Q: How can a binder grip a surface that mixes nonpolar side chains, exposed backbone and acidic groups? The target is a GH25 family lysozyme from Gemmiger sp.

Target sequence: MFNAIDVSKWQGAVNWASVKNAGISHAMIRAGYGNSTRQTDPQFKRNAANCELHGINWGVYWYSYATSPEQARQEARCCLQVIQGLRPGMPVAYDIEYEPCILALNNATRTAMVRAFLEEVEAAGYYGILYASTDFIRNRLNWRELACYD

Starting binder: QNYLSLGGKYLVRLKLVDPKSAPPQVNYIAEHITRKAEEIAKDPDATKEDVKIHQKAVKRAVKVLEKNGYSVVGVEPSEEGKFKVATVYLKKDN

The predicted pose of the binder on its target:
């Protein structure tokens, strides 16, 4: 198991030299949220550049606000555009959580959204993973249909 | 290369011919799939369904590696515990 952290705008300007000195070797960095590249995490470029500078292996996550598989695919395309030209070594994660718009959907729709996002990411040559709580996976997704994902 | 000719019941390790030259993501994928295969091979409660799920993950992983300019160049079967295991070798395309 790697020593990893999750970071976004909520941590402000992270001191990456201190993070490395604390033994953190891996990071998952928020690239953005929703279905627009205008919603890029304002710290994303700084965080990615500092991970590269300090030899921290990094990946990204995209926070979902999708309400359909097509919107989820659009979220993946936004994520891919934001990371274009960069070379994350860790996966691209779909971060699906208890948003009211997502909770209003049925399990089949949420499951199709996860598949659409991850398939789009993988078609572009990145390794995709699901980021969700155990409770969300068991109760809000048809998890057996997603068993081949992490 | 046709690792599928081994039949549908092999756990798969992925190995890079030259891991030192590979991008971090390519190394991550190969190591991750190999670790999953070894976990299943060591698990006394693992079933043929676990192998089936693993093979789907392998197909996804190899497809991503191919999009990153890698190709299967060799397959080395063996047996480890109650499941057959294959080591699939990948190399950067010319």
């Amino acid at each position: 198991m790697f020593n990893a952290i999750d970071v976004s705008k909520w941590q402000g300007a992270v001191n990456w030299a201190s993070v490395k000195n604390a033994g953190i070797s891996h990071a998952m960095i928020r690239a953005g949220y929703g279905n627009s590249t205008r919603q890029t995490d304002p710290q994303f470029k700084r965080n990615a550049a500092n991970c590269e500078l300090h030899g921290i292996n990094w990946g990204v996550y995209w926070y979902s606000y999708a309400t359909s598989p097509e919107q989820a695919r659009q979220e993946a395309r936004c994520c891919l555009q934001v990371i274009q030209g960069l070379r994350p070594g860790m996966p691209v994660a779909y971060d699906i959580e208890y948003e009211p718009c997502i909770l209003a959907l049925n399990n089949a729709t949420r499951t199709a959204m996860v598949r659409a996002f991850l398939e789009e990411v993988e078609a572009a040559g990145y390794y995709g993973i699901l980021y969700a709580s155990t409770d969300f996976i068991r109760n809000r997704l048809n998890w057996r249909e997603l068993a081949c994902y992490d | 290369q046709n690792y599928l000719s081994l039949g549908g019941k092999y756990l798969v390790r992925l190995k890079l011919v030259d891991p030192k030259s590979a991008p971090p993501q390519v190394n991550y994928i190969a190591e991750h799939i190999t670790r999953k295969a070894e976990e299943i091979a060591k698990d006394p409660d693992a079933t043929k369904e676990d192998v089936k799920i693993h093979q789907k993950a392998v197909k996804r992983a190899v497809k991503v590696l191919e999009k990153n300019g890698y190709s299967v160049v060799g397959v080395e079967p063996s047996e480890e515990g109650k499941f057959k295991v294959a080591t699939v070798y990948l190399k950067k395309d010319n």

A: It has to cover the nonpolar parts while finding partners for the polar groups it buries. All structures and effects on binding here are computed, not measured.

Q: Should tryptophan in place of the binder's Arg60 be considered a downgrade? The arginine forms a salt bridge with target Glu122, hydrogen-bonds to the Cys148 backbone and touches Tyr149.

A: Yes, a large predicted downgrade, with no reliable docking arrangement. Tryptophan probably cannot replace that charged, hydrogen-bonding tip.

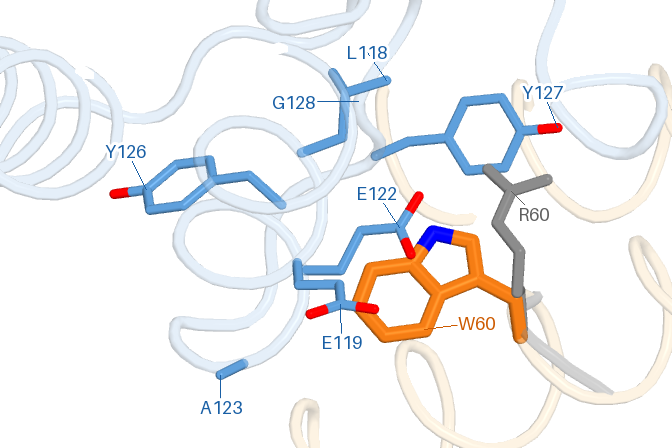
Tryptophan in place of Arg60, overlaid on the parent's pose near target Glu122 and Tyr126, with the old side chain gray, the new orange and the target blue. Each close-up shows one of several predicted models, with close polar atoms joined by dashes; the text goes by what most predictions agree on, which may be fewer bonds.

Q: Might lysine in place of Ala57, which grazes target Cys148, be expected to bind more poorly?

A: No, it should bind better, and this variant becomes the parent sequence. Lysine lies against Cys148 and reaches target Asp150, adding a salt bridge that likely explains the gain.

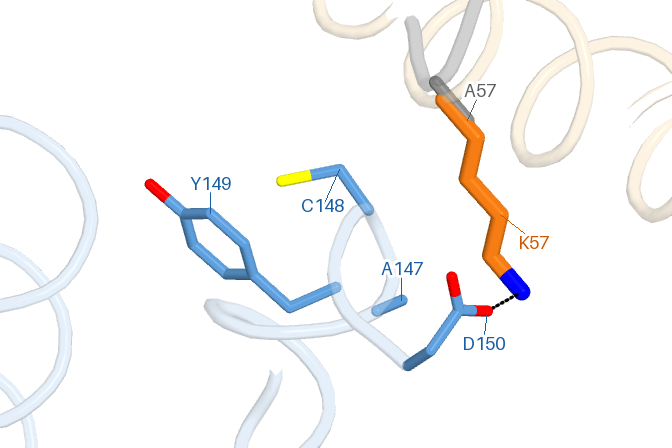
Lysine in place of Ala57, beside target Cys148 and Asp150.

Q: Does lysine in place of Asn68, which hydrogen-bonds to the target's Gly125 backbone, make the binder less effective?

A: Yes, far less effective in the prediction. Lysine keeps that bond, while binder Gln25 shifts from target Gly125 to the Pro88 and Met90 backbone. These contacts do not clearly explain the loss.

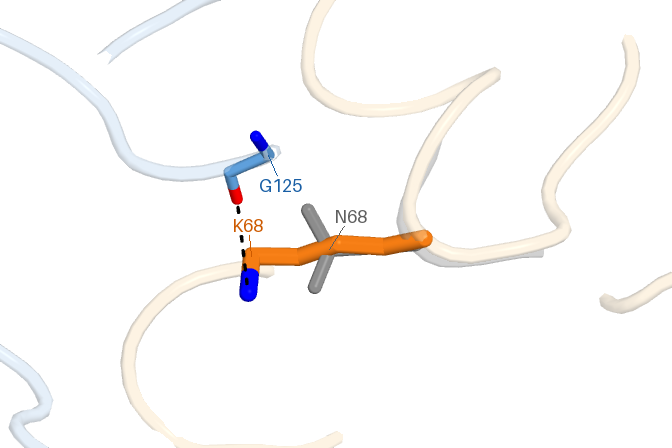
Lysine in place of Asn68, beside target Gly125.

Q: Would arginine in place of Tyr28, with aspartate in place of Ile53, make a stronger or weaker candidate? The tyrosine contacts target Phe2, Met90, Pro91 and Tyr127, and the isoleucine Ala147.

A: Much weaker, the model suggests, and it finds no convincing pose. Both swaps put charge on nonpolar contacts, so either could be responsible.

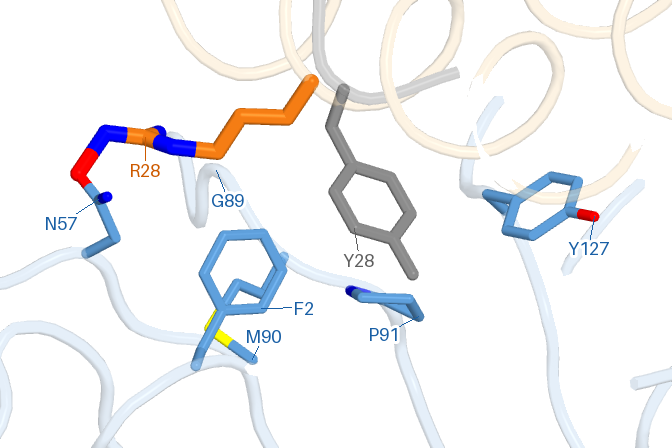
Arginine in place of Tyr28, near target Phe2, Met90, Pro91 and Tyr127.

Q: Predict the consequence of leucine in place of Gln25, which touches target Gly89 and Tyr126 and hydrogen-bonds to the Gly125 and Tyr127 backbone.

A: Stronger engagement is predicted, and the swap joins the parent sequence. Leucine gives up the hydrogen bonds but nestles against target Gly89, Met90 and Tyr126. A good nonpolar fit apparently outweighs them.

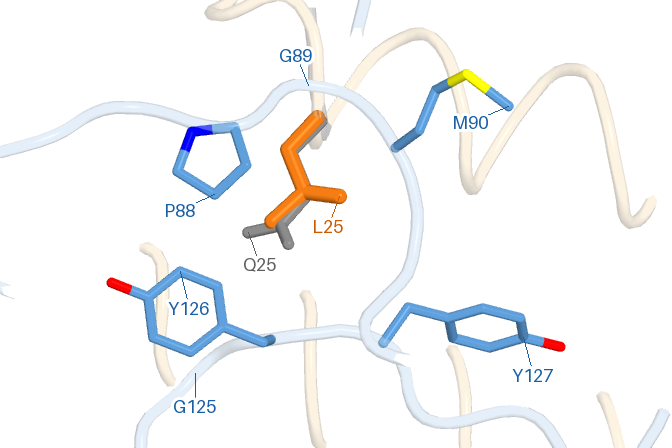
Leucine in place of Gln25, near target Gly89, Met90 and Tyr126.

Q: Is isoleucine in place of Val51, which has no lasting target contact, a downgrade?

A: No, essentially a lateral move in the model, and it is not kept. Isoleucine also stays clear of the target.

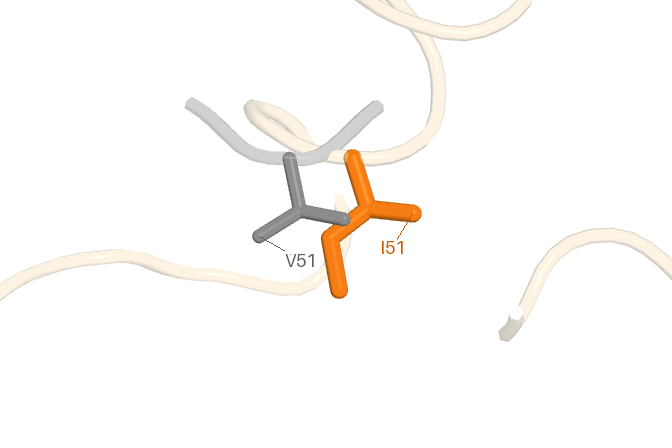
Isoleucine in place of Val51, with no target residue close enough to show.

Q: Might phenylalanine in place of Val64, which rests on target Glu122, Gly125 and Tyr126, bind more poorly?

A: Yes, poorer binding is expected. The ring gains target Tyr127 but leaves Glu122, and binder Leu25, His32 and Ile53 change contacts. Its bulk may nudge the binder out of position.

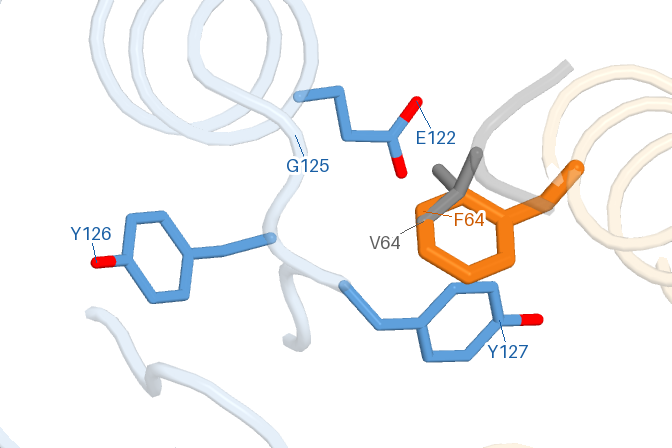
Phenylalanine in place of Val64, near target Glu122, Tyr126 and Tyr127.

Q: Do isoleucine in place of that same Val64 and isoleucine in place of Lys67 make the binder less effective? The lysine lies along target Glu122, Ala123 and Gly125.

A: No, more effective by prediction, and both enter the parent sequence. Ile64 keeps valine's contacts and adds target Tyr127, while Ile67 covers Ala123 and Gly125. Closer nonpolar packing is plausible, though neither swap can be credited alone.

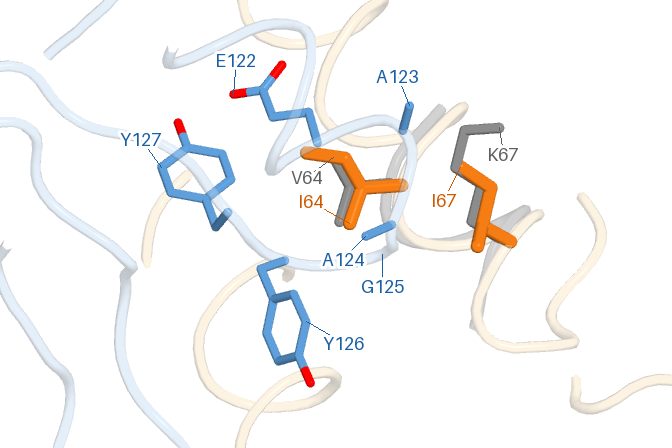
Isoleucine in place of both Val64 and Lys67, along target Glu122 through Tyr127.

Q: Would glutamine in place of Leu25, with alanine in place of Lys57, be stronger or weaker? Leucine contacts target Gly89, Met90 and Tyr126; lysine contacts Cys148 and Asp150.

A: Far weaker, as modelled. Glutamine hydrogen-bonds to the target's Pro88 and Met90 backbone, and alanine hardly reaches Cys148. Binder Lys36 picks up target Asp150, apparently without making up for two undone gains.

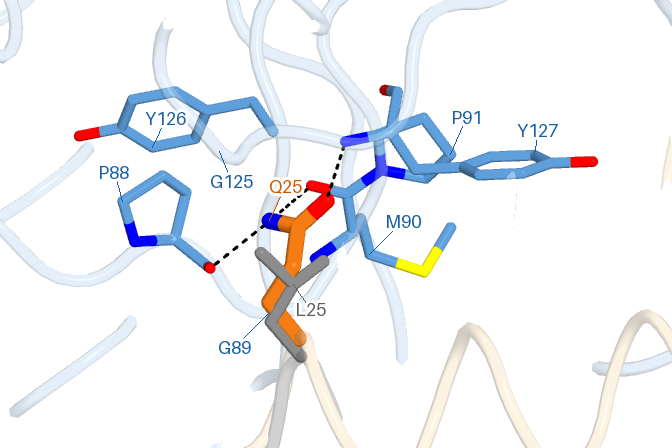
Glutamine in place of Leu25, near target Pro88, Met90 and Tyr126.

Q: Predict the consequence of isoleucine in place of Arg60 and glutamate in place of Ile64. Both existing residues meet target Glu122, the arginine through its salt bridge.

A: Much weaker engagement is predicted, with no dependable pose. The pair removes a positive partner for Glu122 and sets a negative charge nearby; either might be enough.

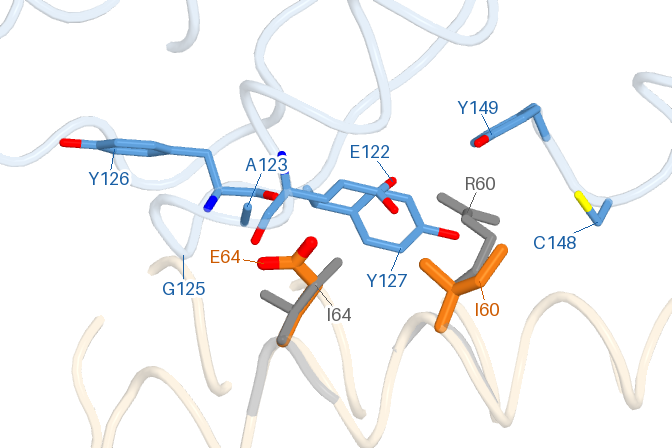
Isoleucine in place of Arg60 and glutamate in place of Ile64, overlaid on the parent's pose near target Glu122, Tyr126 and Cys148.

Q: Are histidine in place of Gly7 and lysine in place of Ala41 a downgrade? Neither position steadily touches the target.

A: No, predicted binding is about level, and the parent sequence stands. The new residues make no lasting target contact either.

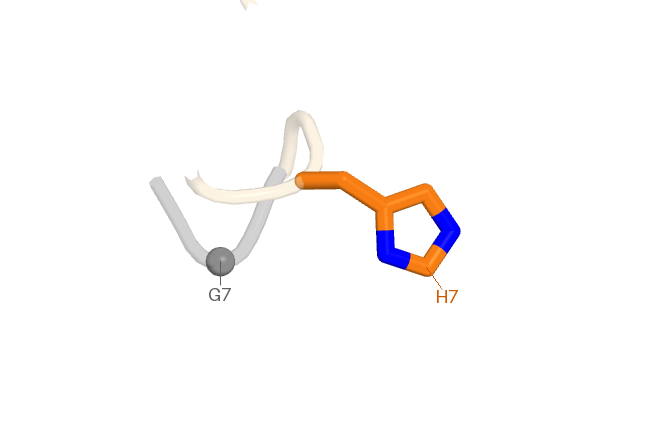
Histidine in place of Gly7, with no target residue within drawing range.

Q: Might phenylalanine in place of Leu25, which sits against target Gly89, Met90 and Tyr126, bind more poorly?

A: Yes, much poorer binding is expected. Only the Gly89 contact survives, suggesting that a rigid ring cannot settle where leucine does.

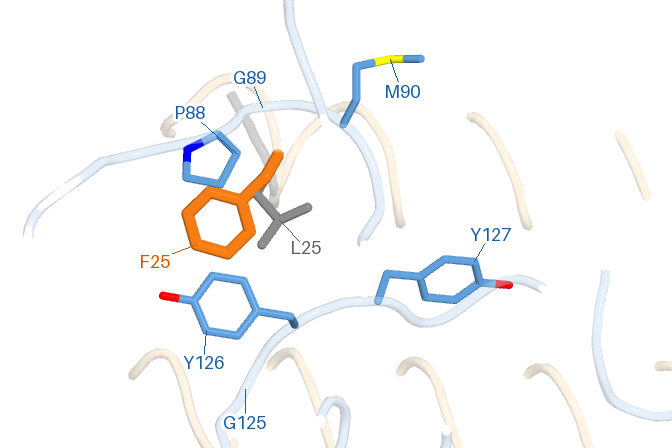
Phenylalanine in place of Leu25, near target Gly89, Met90 and Tyr126.

Q: Does arginine in place of Tyr28, on its own, make the binder less effective? The tyrosine now rests on target Phe2 and Pro91.

A: Yes, far less effective in the model. Arginine touches only target Met90, which binder Leu25 loses. This nonpolar patch seems to prefer the ring, and the swap could alone account for its earlier pairing's result.

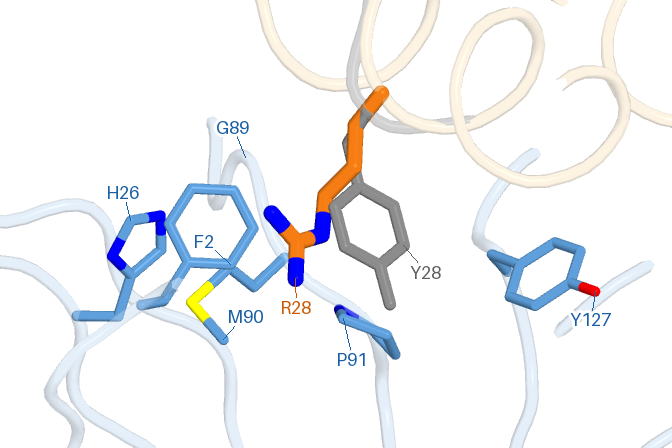
Arginine in place of Tyr28, near target Phe2, Met90 and Pro91.

Q: Would alanine in place of Lys57, with lysine in place of Ile67, be stronger or weaker? Lys57 pairs with target Asp150, and Ile67 covers Ala123 and Gly125.

A: Weaker, the prediction suggests. Lys67 keeps isoleucine's contacts, while alanine drops the salt bridge and binder Lys36 takes it up. Losing Lys57 probably contributes, leaving position 67's share uncertain.

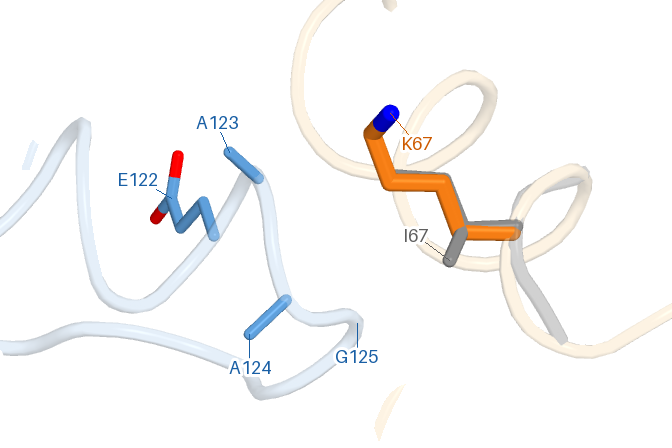
Lysine in place of Ile67, near target Ala123 and Gly125.

Q: Predict the consequence of asparagine in place of Pro24 and tryptophan in place of Ile67. Proline brushes target Asn57 and Gly89; isoleucine covers Ala123 and Gly125.

A: Far weaker engagement is expected. Asparagine meets target Asn57, tryptophan shifts from Ala123 to Ala124, and binder Ile64 loses target Gly125. The ring may be too bulky, or removing proline may alter the helix.

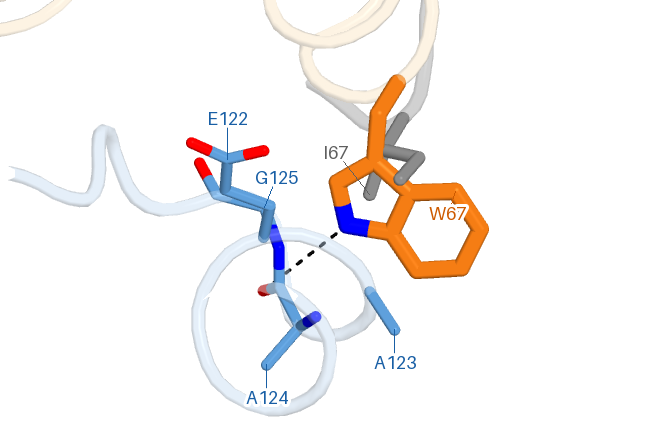
Tryptophan in place of Ile67, near target Ala123, Ala124 and Gly125.

Q: Is leucine in place of Ile64, which contacts target Glu122, Gly125, Tyr126 and Tyr127, a downgrade?

A: Yes, a predicted downgrade. Leucine touches the same residues, but binder Leu25 loses target Met90 and binder Ile67 loses Ala123. Branching next to the backbone, as in valine and isoleucine, may seat the helix better.

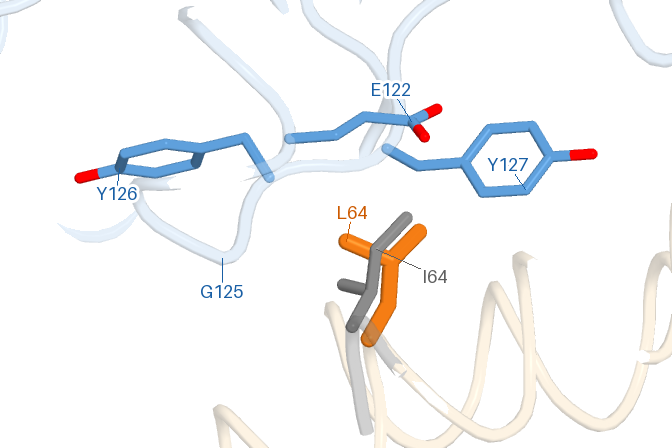
Leucine in place of Ile64, near target Glu122, Tyr126 and Tyr127.

Q: Which design comes out best overall?

A: The one carrying Leu25, Lys57, Ile64 and Ile67. It is predicted to bind far better than the start, with a confidently modelled interface.

Final binder: QNYLSLGGKYLVRLKLVDPKSAPPLVNYIAEHITRKAEEIAKDPDATKEDVKIHQKKVKRAVKILEINGYSVVGVEPSEEGKFKVATVYLKKDN

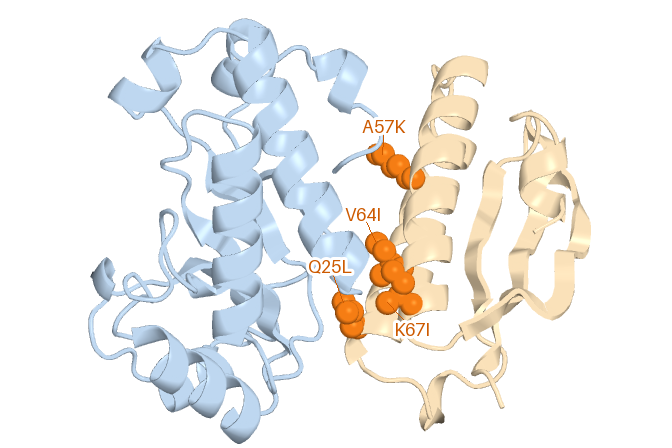
The final complex, with the target pale blue, the binder pale orange and the changed side chains as orange spheres.

Q: What does this target want from a binder?

A: The predictions favor a closely fitted nonpolar center with positive charges alongside. Binder Leu25 and Tyr28 cover the target's Gly89 to Pro91 loop, and Ile64 with Ile67 follows the stretch from target Glu122 to Tyr127. Binder Arg60 pairs with target Glu122, and Lys57 with Asp150. The binder's small, neutral Asn68 meets the target's Gly125 backbone, while its Ile29, His32 and Ile53 add contacts whose individual worth is untested.

The predictions disfavor aromatic rings at binder positions 25, 60 and 64, leucine at 64, arginine at 28 and lysine at 68. Shape appears to matter as much as hydrophobicity, and the swaps away from the interface make little predicted difference.